Our target was an anti-sigma regulatory factor from Methylopumilus.

Target sequence: MGLNNMNALKINLTKNISDLTILVTKLEQFFQENNTPSISMPMTLILEELYTNTITHGASDGRDVFIEINLGIDKDELIMTYKDNGIPFNVLELPEPDLNASIENREVGGLGVHYVKALTDSVEYEYVEKHNVLKMKKKLSG

Starting antibody Fv, numbered sequentially along each chain: VH: QVQLVQSGAEVKKPGASVKVSCKAFGYTFTIYTIHWVRQAPGQGLEWVGWIFPYFGITNYAQKFQGRVTMTRDTSISTAYMELSRLRSDDTAVYYCARGNLGSPGLGIWGQGTMVTVSS VL: DIQMTQSPSSVSASVGDRVTIACRASESIRSMLNWYQQRPGKAPQLLIYAASNLESGVPSRFSGSGSGTDFTLTINSLQPEDFATYYCQQNYYDPYTFGGGTKLEIK

Backbone model:
Amino acid sequence: MGLNNMNALKINLTKNISDLTILVTKLEQFFQENNTPSISMPMTLILEELYTNTITHGASDGRDVFIEINLGIDKDELIMTYKDNGIPFNVLELPEPDLNASIENREVGGLGVHYVKALTDSVEYEYVEKHNVLKMKKKLSG
Amino acid sequence: QVQLVQSGAEVKKPGASVKVSCKAFGYTFTIYTIHWVRQAPGQGLEWVGWIFPYFGITNYAQKFQGRVTMTRDTSISTAYMELSRLRSDDTAVYYCARGNLGSPGLGIWGQGTMVTVSS
Amino acid sequence: DIQMTQSPSSVSASVGDRVTIACRASESIRSMLNWYQQRPGKAPQLLIYAASNLESGVPSRFSGSGSGTDFTLTINSLQPEDFATYYCQQNYYDPYTFGGGTKLEIK
């Protein structure tokens, strides 16, 4: 497999909310370096929503929570994995947001499932060995 | 039982290549990053790089960029590290190690593979 | 790259002593600091993760502290089996980097 020019990024986060600045900074740098800065904002929105769901739902029993994000570009395809050790929570099973719902009726995490489905080409969720694992792909050209 | 089992010792001449294998047992191979760490005789630990087996994406320490290739075969739960254009200062024990999300750090280590580079 | 500086490079101590090993990062790594023990001829073993958490099966005489740039591994009531080399390691940014090691010798 000719993967010698493949760029990859691994980001480790904790439940400390200030870690979001690390996520944003590293994503901006990664996409800039890969000449795809236009997708930085959409991917940041997805990952921030997933992180917020982890902090809100995954750490609700007071456990220490760790997050590992892996991403890379392989032949014009962005591949991403979001993994946390929080309580089981499949964001894909949340109801779709109601287009007519007011701001106060918005479900926590509902916009997250919308962004994942709207902004990626495939997504799979698995709870395995006490980890929530979300695997995503997005074609960058076309 | 979770474990990593590496291939046997290698003796190589300068300029050759070596490929070390690391077979995983007792866990879901694809969702854990495998790191490679080496240790020259009498020296400290040096990180070589990692591979994430599900996608096969890699990142290498800059000093090894262009000489190291990490791959995997998910059908046999095995990771590989190949180092080319060997020189005498590549003589080291090469370890594979698995990261843990619930206890971040390298919690599972292979037994190590001695690679000796001598003329 | 984040440089990890360990001190001292070696220490001699007696059984029952309290030993402290320091590790400093060249920039903040928050709490993303791990400690490993390596006995002669063996692979490293994780002792402490995320600065202060004991890995499963590690004796309670080991403890870790610190955040940001300054970290400490403490061994209370040193035992003969604690003769080993100890490494700190950051996992905050690639490349992961290790300290130079501290060799603990029993008097």

All the structures and binding effects here came from computation, not from measurement.

## Mutant 1: heavy T28N/F52T

We began with heavy T28N/F52T. In the starting design, our first baseline, heavy T28 hydrogen-bonded to target E129, and heavy F52 rested against target N70 and T81. The mutant was predicted to lower affinity.

Heavy N28 kept the backbone hydrogen bond but lost the side-chain one, and heavy T52 scarcely reached target N70. Either loss could have been responsible.

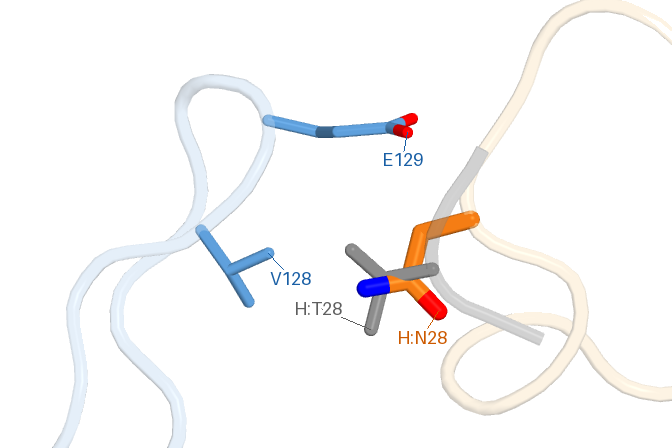
Heavy T28N is shown near target V128 and E129, with the old side chain gray, the new one orange and target residues blue. Here and below, any dashes link polar atoms that lie close in one sampled model; only those that persist from model to model count as bonds in the text.

## Mutant 2: light M32Q

Light M32Q replaced a methionine that lay against target N12 and L13. The prediction was no gain, no loss, so the baseline stood.

The glutamine hydrogen-bonded to the backbone of target N12 but let go of L13, and heavy L101 lost some packing. The polar gain may have offset those losses.

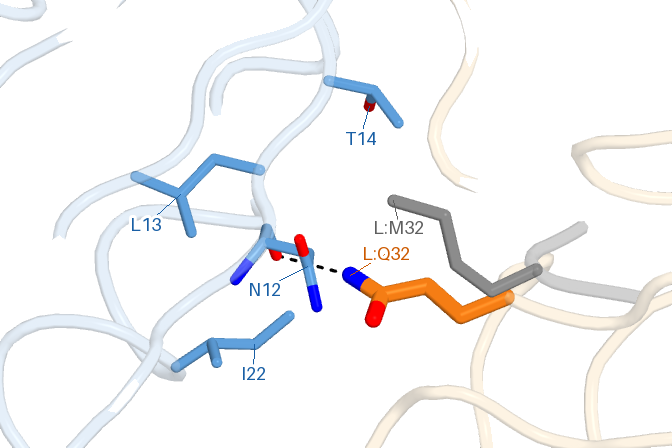
Light M32Q is shown with target N12, L13, T14 and I22.

## Mutant 3: heavy G102H

Heavy G102H put a ring on a CDR-H3 glycine that only grazed target F66, N85 and H131. With it in place, predicted binding fell.

The histidine merely brushed target N85, while heavy I57 and L101 lost contacts. Perhaps the bulky ring disturbed its surroundings without finding a partner.

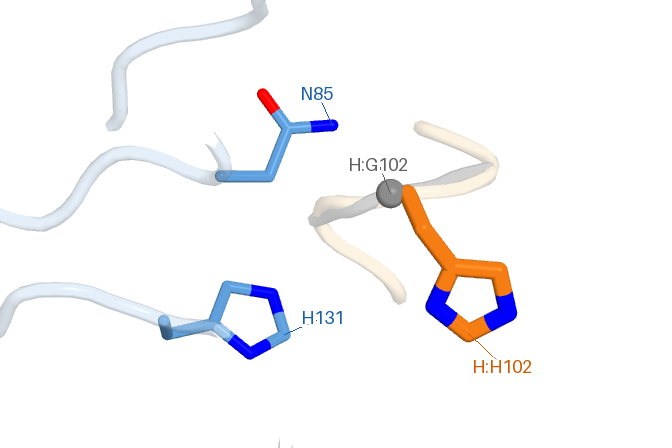
Heavy G102H appears beside target N85 and H131.

## Mutant 4: heavy W50Y/F52Q

Heavy W50Y/F52Q changed two CDR-H2 aromatics: the tryptophan against target K10, and the phenylalanine against target N70 and T81. Of baseline and mutant, the better predicted binder was the baseline, by far.

The complex could not be modelled reliably, so we had no new contacts to read. Both mutants lacking heavy F52 had now fared badly, which suggested that its ring mattered, though neither isolated it.

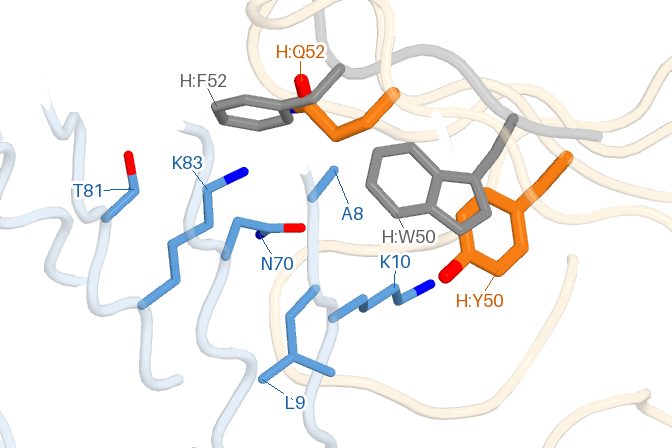
Heavy W50Y/F52Q is shown with target residues including K10, N70 and T81.

## Mutant 5: heavy G99E

Heavy G99E added an acid at a CDR-H3 position that had no lasting contact with the target. It was predicted to enhance affinity, and it became the baseline.

The glutamate formed a salt bridge with target K10 and a hydrogen bond with N12, and heavy T33 settled against that same lysine. These gains apparently outweighed the nearby negative charge of target E68 and some lost light-chain contacts.

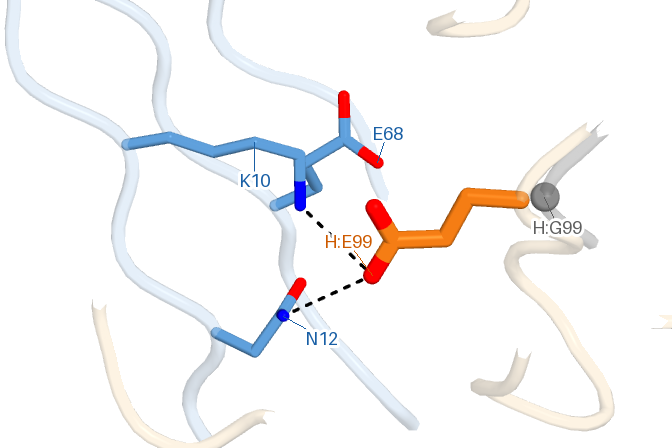
Heavy G99E appears among target K10, N12 and E68.

## Mutant 6: heavy I31Y

Heavy I31Y enlarged a CDR-H1 residue that touched target V128 and hydrogen-bonded through its backbone to target K83. This was one to drop, with much weaker predicted binding.

Yet the tyrosine kept those contacts and added hydrogen bonds to target E126 and K135. The contacts did not explain the result, a reminder that a busier interface need not be a better one.

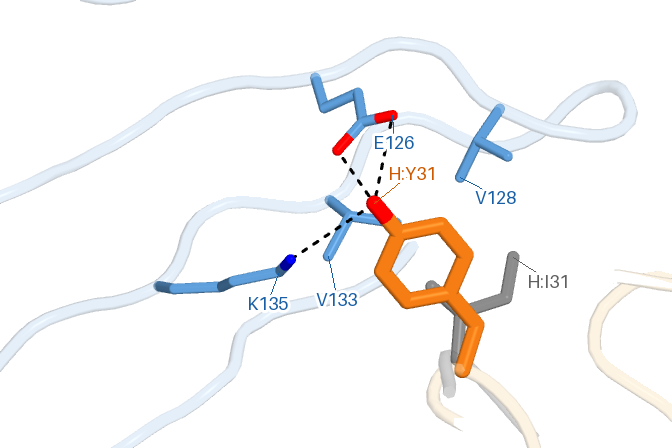
Heavy I31Y is shown with target E126, V128, V133 and K135.

## Mutant 7: heavy I57G/L106F

Next came heavy I57G/L106F. The isoleucine, in CDR-H2, lay on target L71, G72 and I79, while the leucine, in CDR-H3, had no consistent target contact. With both edits in place, predicted binding rose, and both joined the baseline.

Heavy G57 only skimmed target A8, and heavy F106 still had no steady partner. But the antibody shifted, bringing heavy Y54 onto target I79 and T81, and heavy F55 onto target N70, while light N91 lost its hydrogen bond to target N12. The reseating may have helped, though we could credit neither edit alone.

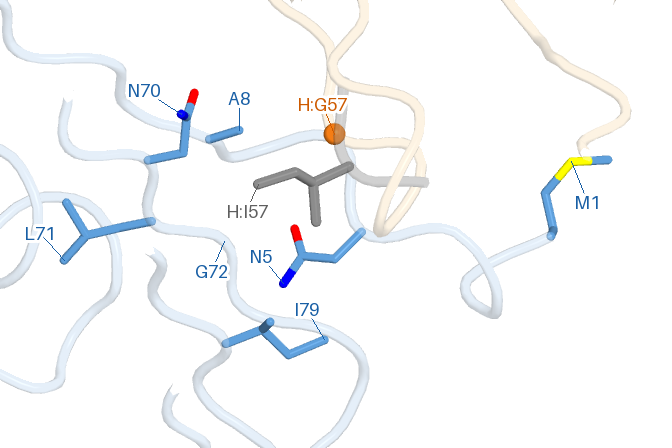
Heavy I57G appears with target residues including A8, L71, G72 and I79.

## Mutant 8: heavy Y27H/F55Y

Heavy Y27H/F55Y altered a tyrosine that hardly reached target E129 and a phenylalanine that covered target N70, L71, G72 and I79. Between baseline and mutant, the prediction favored the baseline.

Heavy H27 remained peripheral. Heavy Y55 hydrogen-bonded to the backbone of target L71 and traded target N70 for A8. Burying a hydroxyl on this largely nonpolar patch may have been costly, but the histidine could also have been to blame.

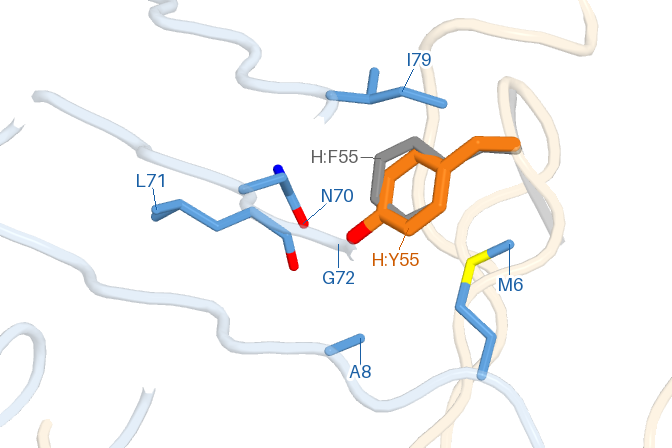
Heavy F55Y is shown with target M6, A8, N70, L71, G72 and I79.

## Mutant 9: light Y92W

Light Y92W enlarged a CDR-L3 residue that leaned on target I22 and hydrogen-bonded through its backbone to target K26. It was predicted to preserve affinity, and was not carried forward.

Tryptophan kept both interactions and also reached target D19. Either aromatic seemed adequate against this helix.

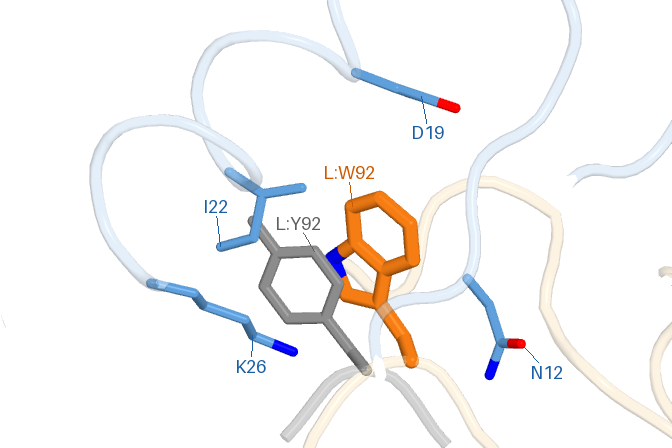
Light Y92W appears near target N12, D19, I22 and K26.

## Mutant 10: light R30Q/Y96S

In light R30Q/Y96S, the outgoing arginine had a salt bridge to target D19, hydrogen bonds to S18 and packing against I22. The outgoing tyrosine hydrogen-bonded to target K10 and N12. Computed binding showed neither gain nor loss, and the baseline stayed.

Light Q30 made only glancing contact and light S96 none that lasted, while light M32 gained packing on target L13 and T14. Either that compensated, or the lost polar contacts had been worth little.

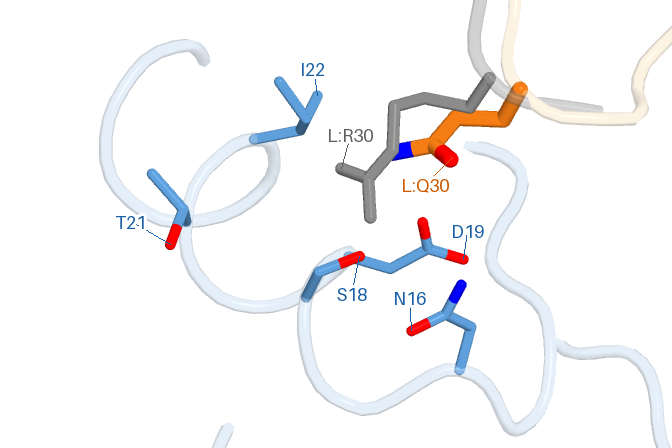
Light R30Q is shown with target N16, S18, D19, T21 and I22.

## Mutant 11: light R30I

Light R30I changed only that arginine, the CDR-L1 partner of target S18, D19 and I22. With isoleucine in place, predicted binding stayed level, so the arginine remained.

The isoleucine barely met the target, and light N91 regained its backbone hydrogen bond to target N12. The salt bridge looked dispensable, perhaps because water competes well for surface charges.

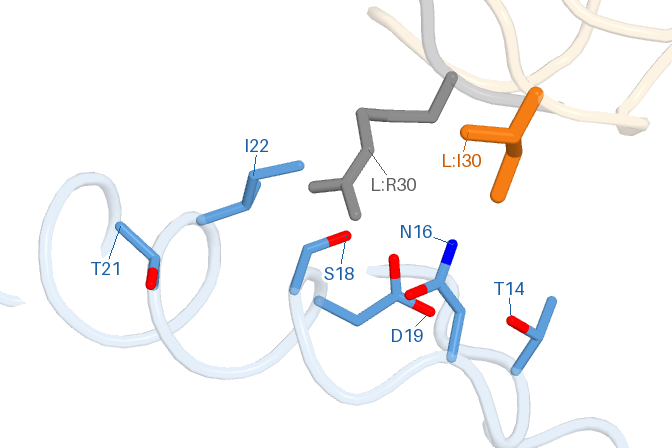
Light R30I appears with target residues including T14, N16, S18 and D19.

## Mutant 12: heavy T33D and light N91H

This mutant paired heavy T33D with light N91H. The threonine sat against target K10, and the asparagine lightly touched target N12. Of the two designs, the baseline was expected to bind better.

Heavy D33 gained a salt bridge to target K10 and a hydrogen bond to N70, but lay close to target E68. With heavy E99 already there, another acid may have crowded in too much negative charge. Light H91 made only faint contact and light Y92 lost its hydrogen bond to target K26, so the light edit may also have contributed.

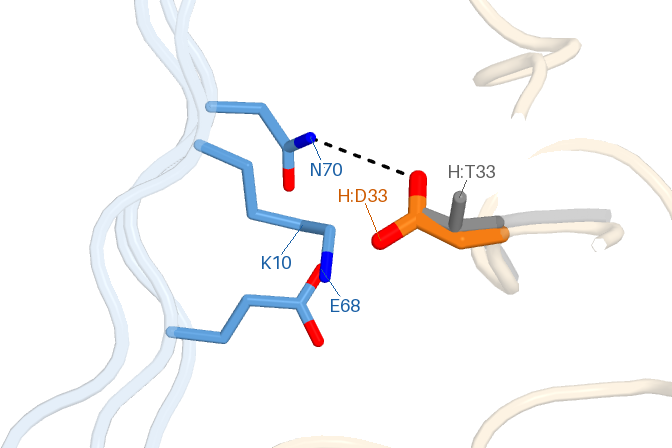
Heavy T33D is shown among target K10, E68 and N70.

## Mutant 13: heavy F55R

Heavy F55R put a charge in place of the ring covering target N70, L71, G72 and I79. It was predicted to lower affinity sharply.

No trustworthy model of the complex emerged. Probably this patch suited a flat, nonpolar side chain and offered little to repay burying a charge, a reading that also fitted the earlier tyrosine.

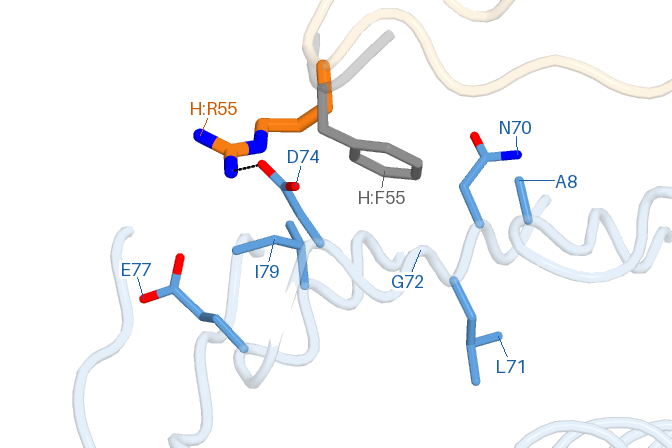
Heavy F55R appears with target residues including N70, L71, G72 and I79.

## Mutant 14: heavy W50Y

Heavy W50Y now came alone, replacing a tryptophan that lay along target A8, L9 and K10. The prediction was a draw, and we kept the baseline.

The tyrosine still touched target A8 and K10, and hydrogen-bonded to the lysine's backbone. A smaller aromatic apparently sufficed. That pointed toward heavy F52Q as the trouble in mutant 4, although the baseline had since changed.

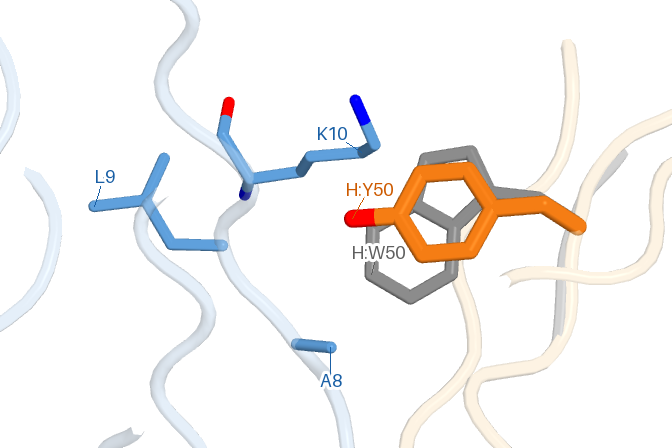
Heavy W50Y is shown beside target A8, L9 and K10.

## Mutant 15: heavy G102T and light R30I

Here heavy G102T accompanied light R30I. The glycine by now shared a backbone hydrogen bond with target I67, and the arginine still engaged target S18, D19 and I22. With these edits, modelled binding held steady, and neither was retained.

Heavy T102 nestled among target F66, I67, K83, D84 and H131, hydrogen-bonding to target E68 and H131, while light I30 made little contact. Since light R30I alone had been neutral, threonine seemed tolerated, but its extra contacts brought no evident benefit.

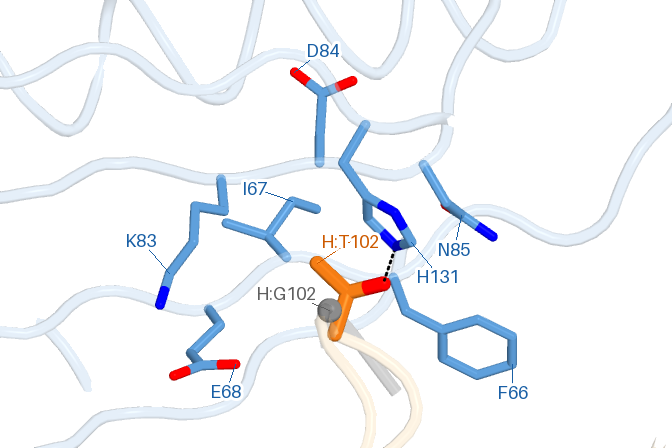
Heavy G102T appears with target residues including F66, I67, E68 and H131.

## Mutant 16: light Y93D

Light Y93D replaced a CDR-L3 tyrosine resting against target K26. Of baseline and mutant, the better predicted binder was the mutant, and the edit was kept.

The aspartate formed a salt bridge with that lysine. Light R30 also gained a hydrogen bond to target T21, and light N91 one to target N12, although heavy L101 and S103 lost contacts. An opposite charge probably suited the lysine better than a ring did.

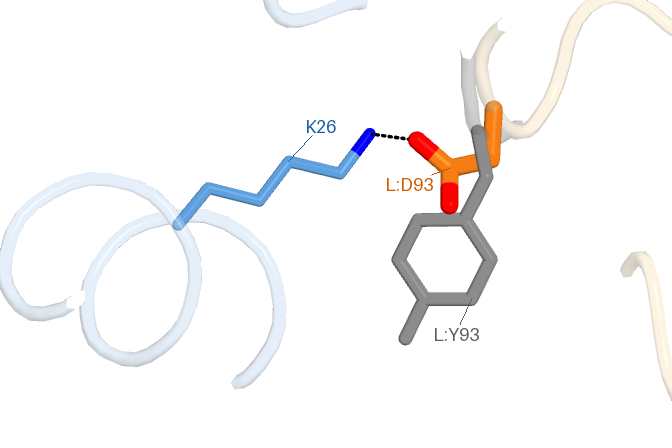
Light Y93D is shown beside target K26.

## What the predictions favored

The best design carried heavy I57G/G99E/L106F and light Y93D. It was predicted to bind far better than the start, with a confidently modelled interface.

Final sequence: VH: QVQLVQSGAEVKKPGASVKVSCKAFGYTFTIYTIHWVRQAPGQGLEWVGWIFPYFGGTNYAQKFQGRVTMTRDTSISTAYMELSRLRSDDTAVYYCARENLGSPGFGIWGQGTMVTVSS VL: DIQMTQSPSSVSASVGDRVTIACRASESIRSMLNWYQQRPGKAPQLLIYAASNLESGVPSRFSGSGSGTDFTLTINSLQPEDFATYYCQQNYDDPYTFGGGTKLEIK

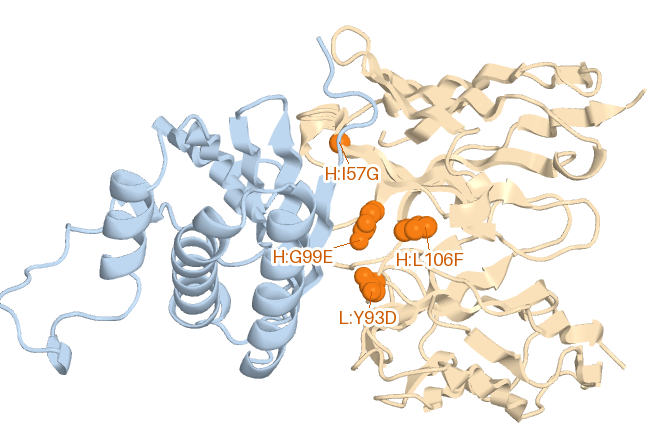
The whole final complex is shown with the target pale blue, the binder pale orange and the side chains that differ from the start as orange spheres.

So what did this target want? The predictions favored acids facing its lysines: glutamate at heavy 99 for target K10, and aspartate at light 93 for target K26. Across the target's strands they favored aromatics, with phenylalanine at heavy 55 and probably heavy 52, and either tryptophan or tyrosine at heavy 50. Heavy G57 and F106 were supported only as a pair.

Heavy T28 and Y32 hydrogen-bonded to target E129, and heavy L101 packed around target I67, K83 and H131, though none was tested alone. Light 30, 32 and 92 tolerated the substitutions tried.

The predictions argued most clearly against arginine at heavy 55 and tyrosine in place of heavy I31, and also against histidine at heavy 102. More tentatively, they discouraged removing the ring at heavy 52 or adding a further acid beside target E68.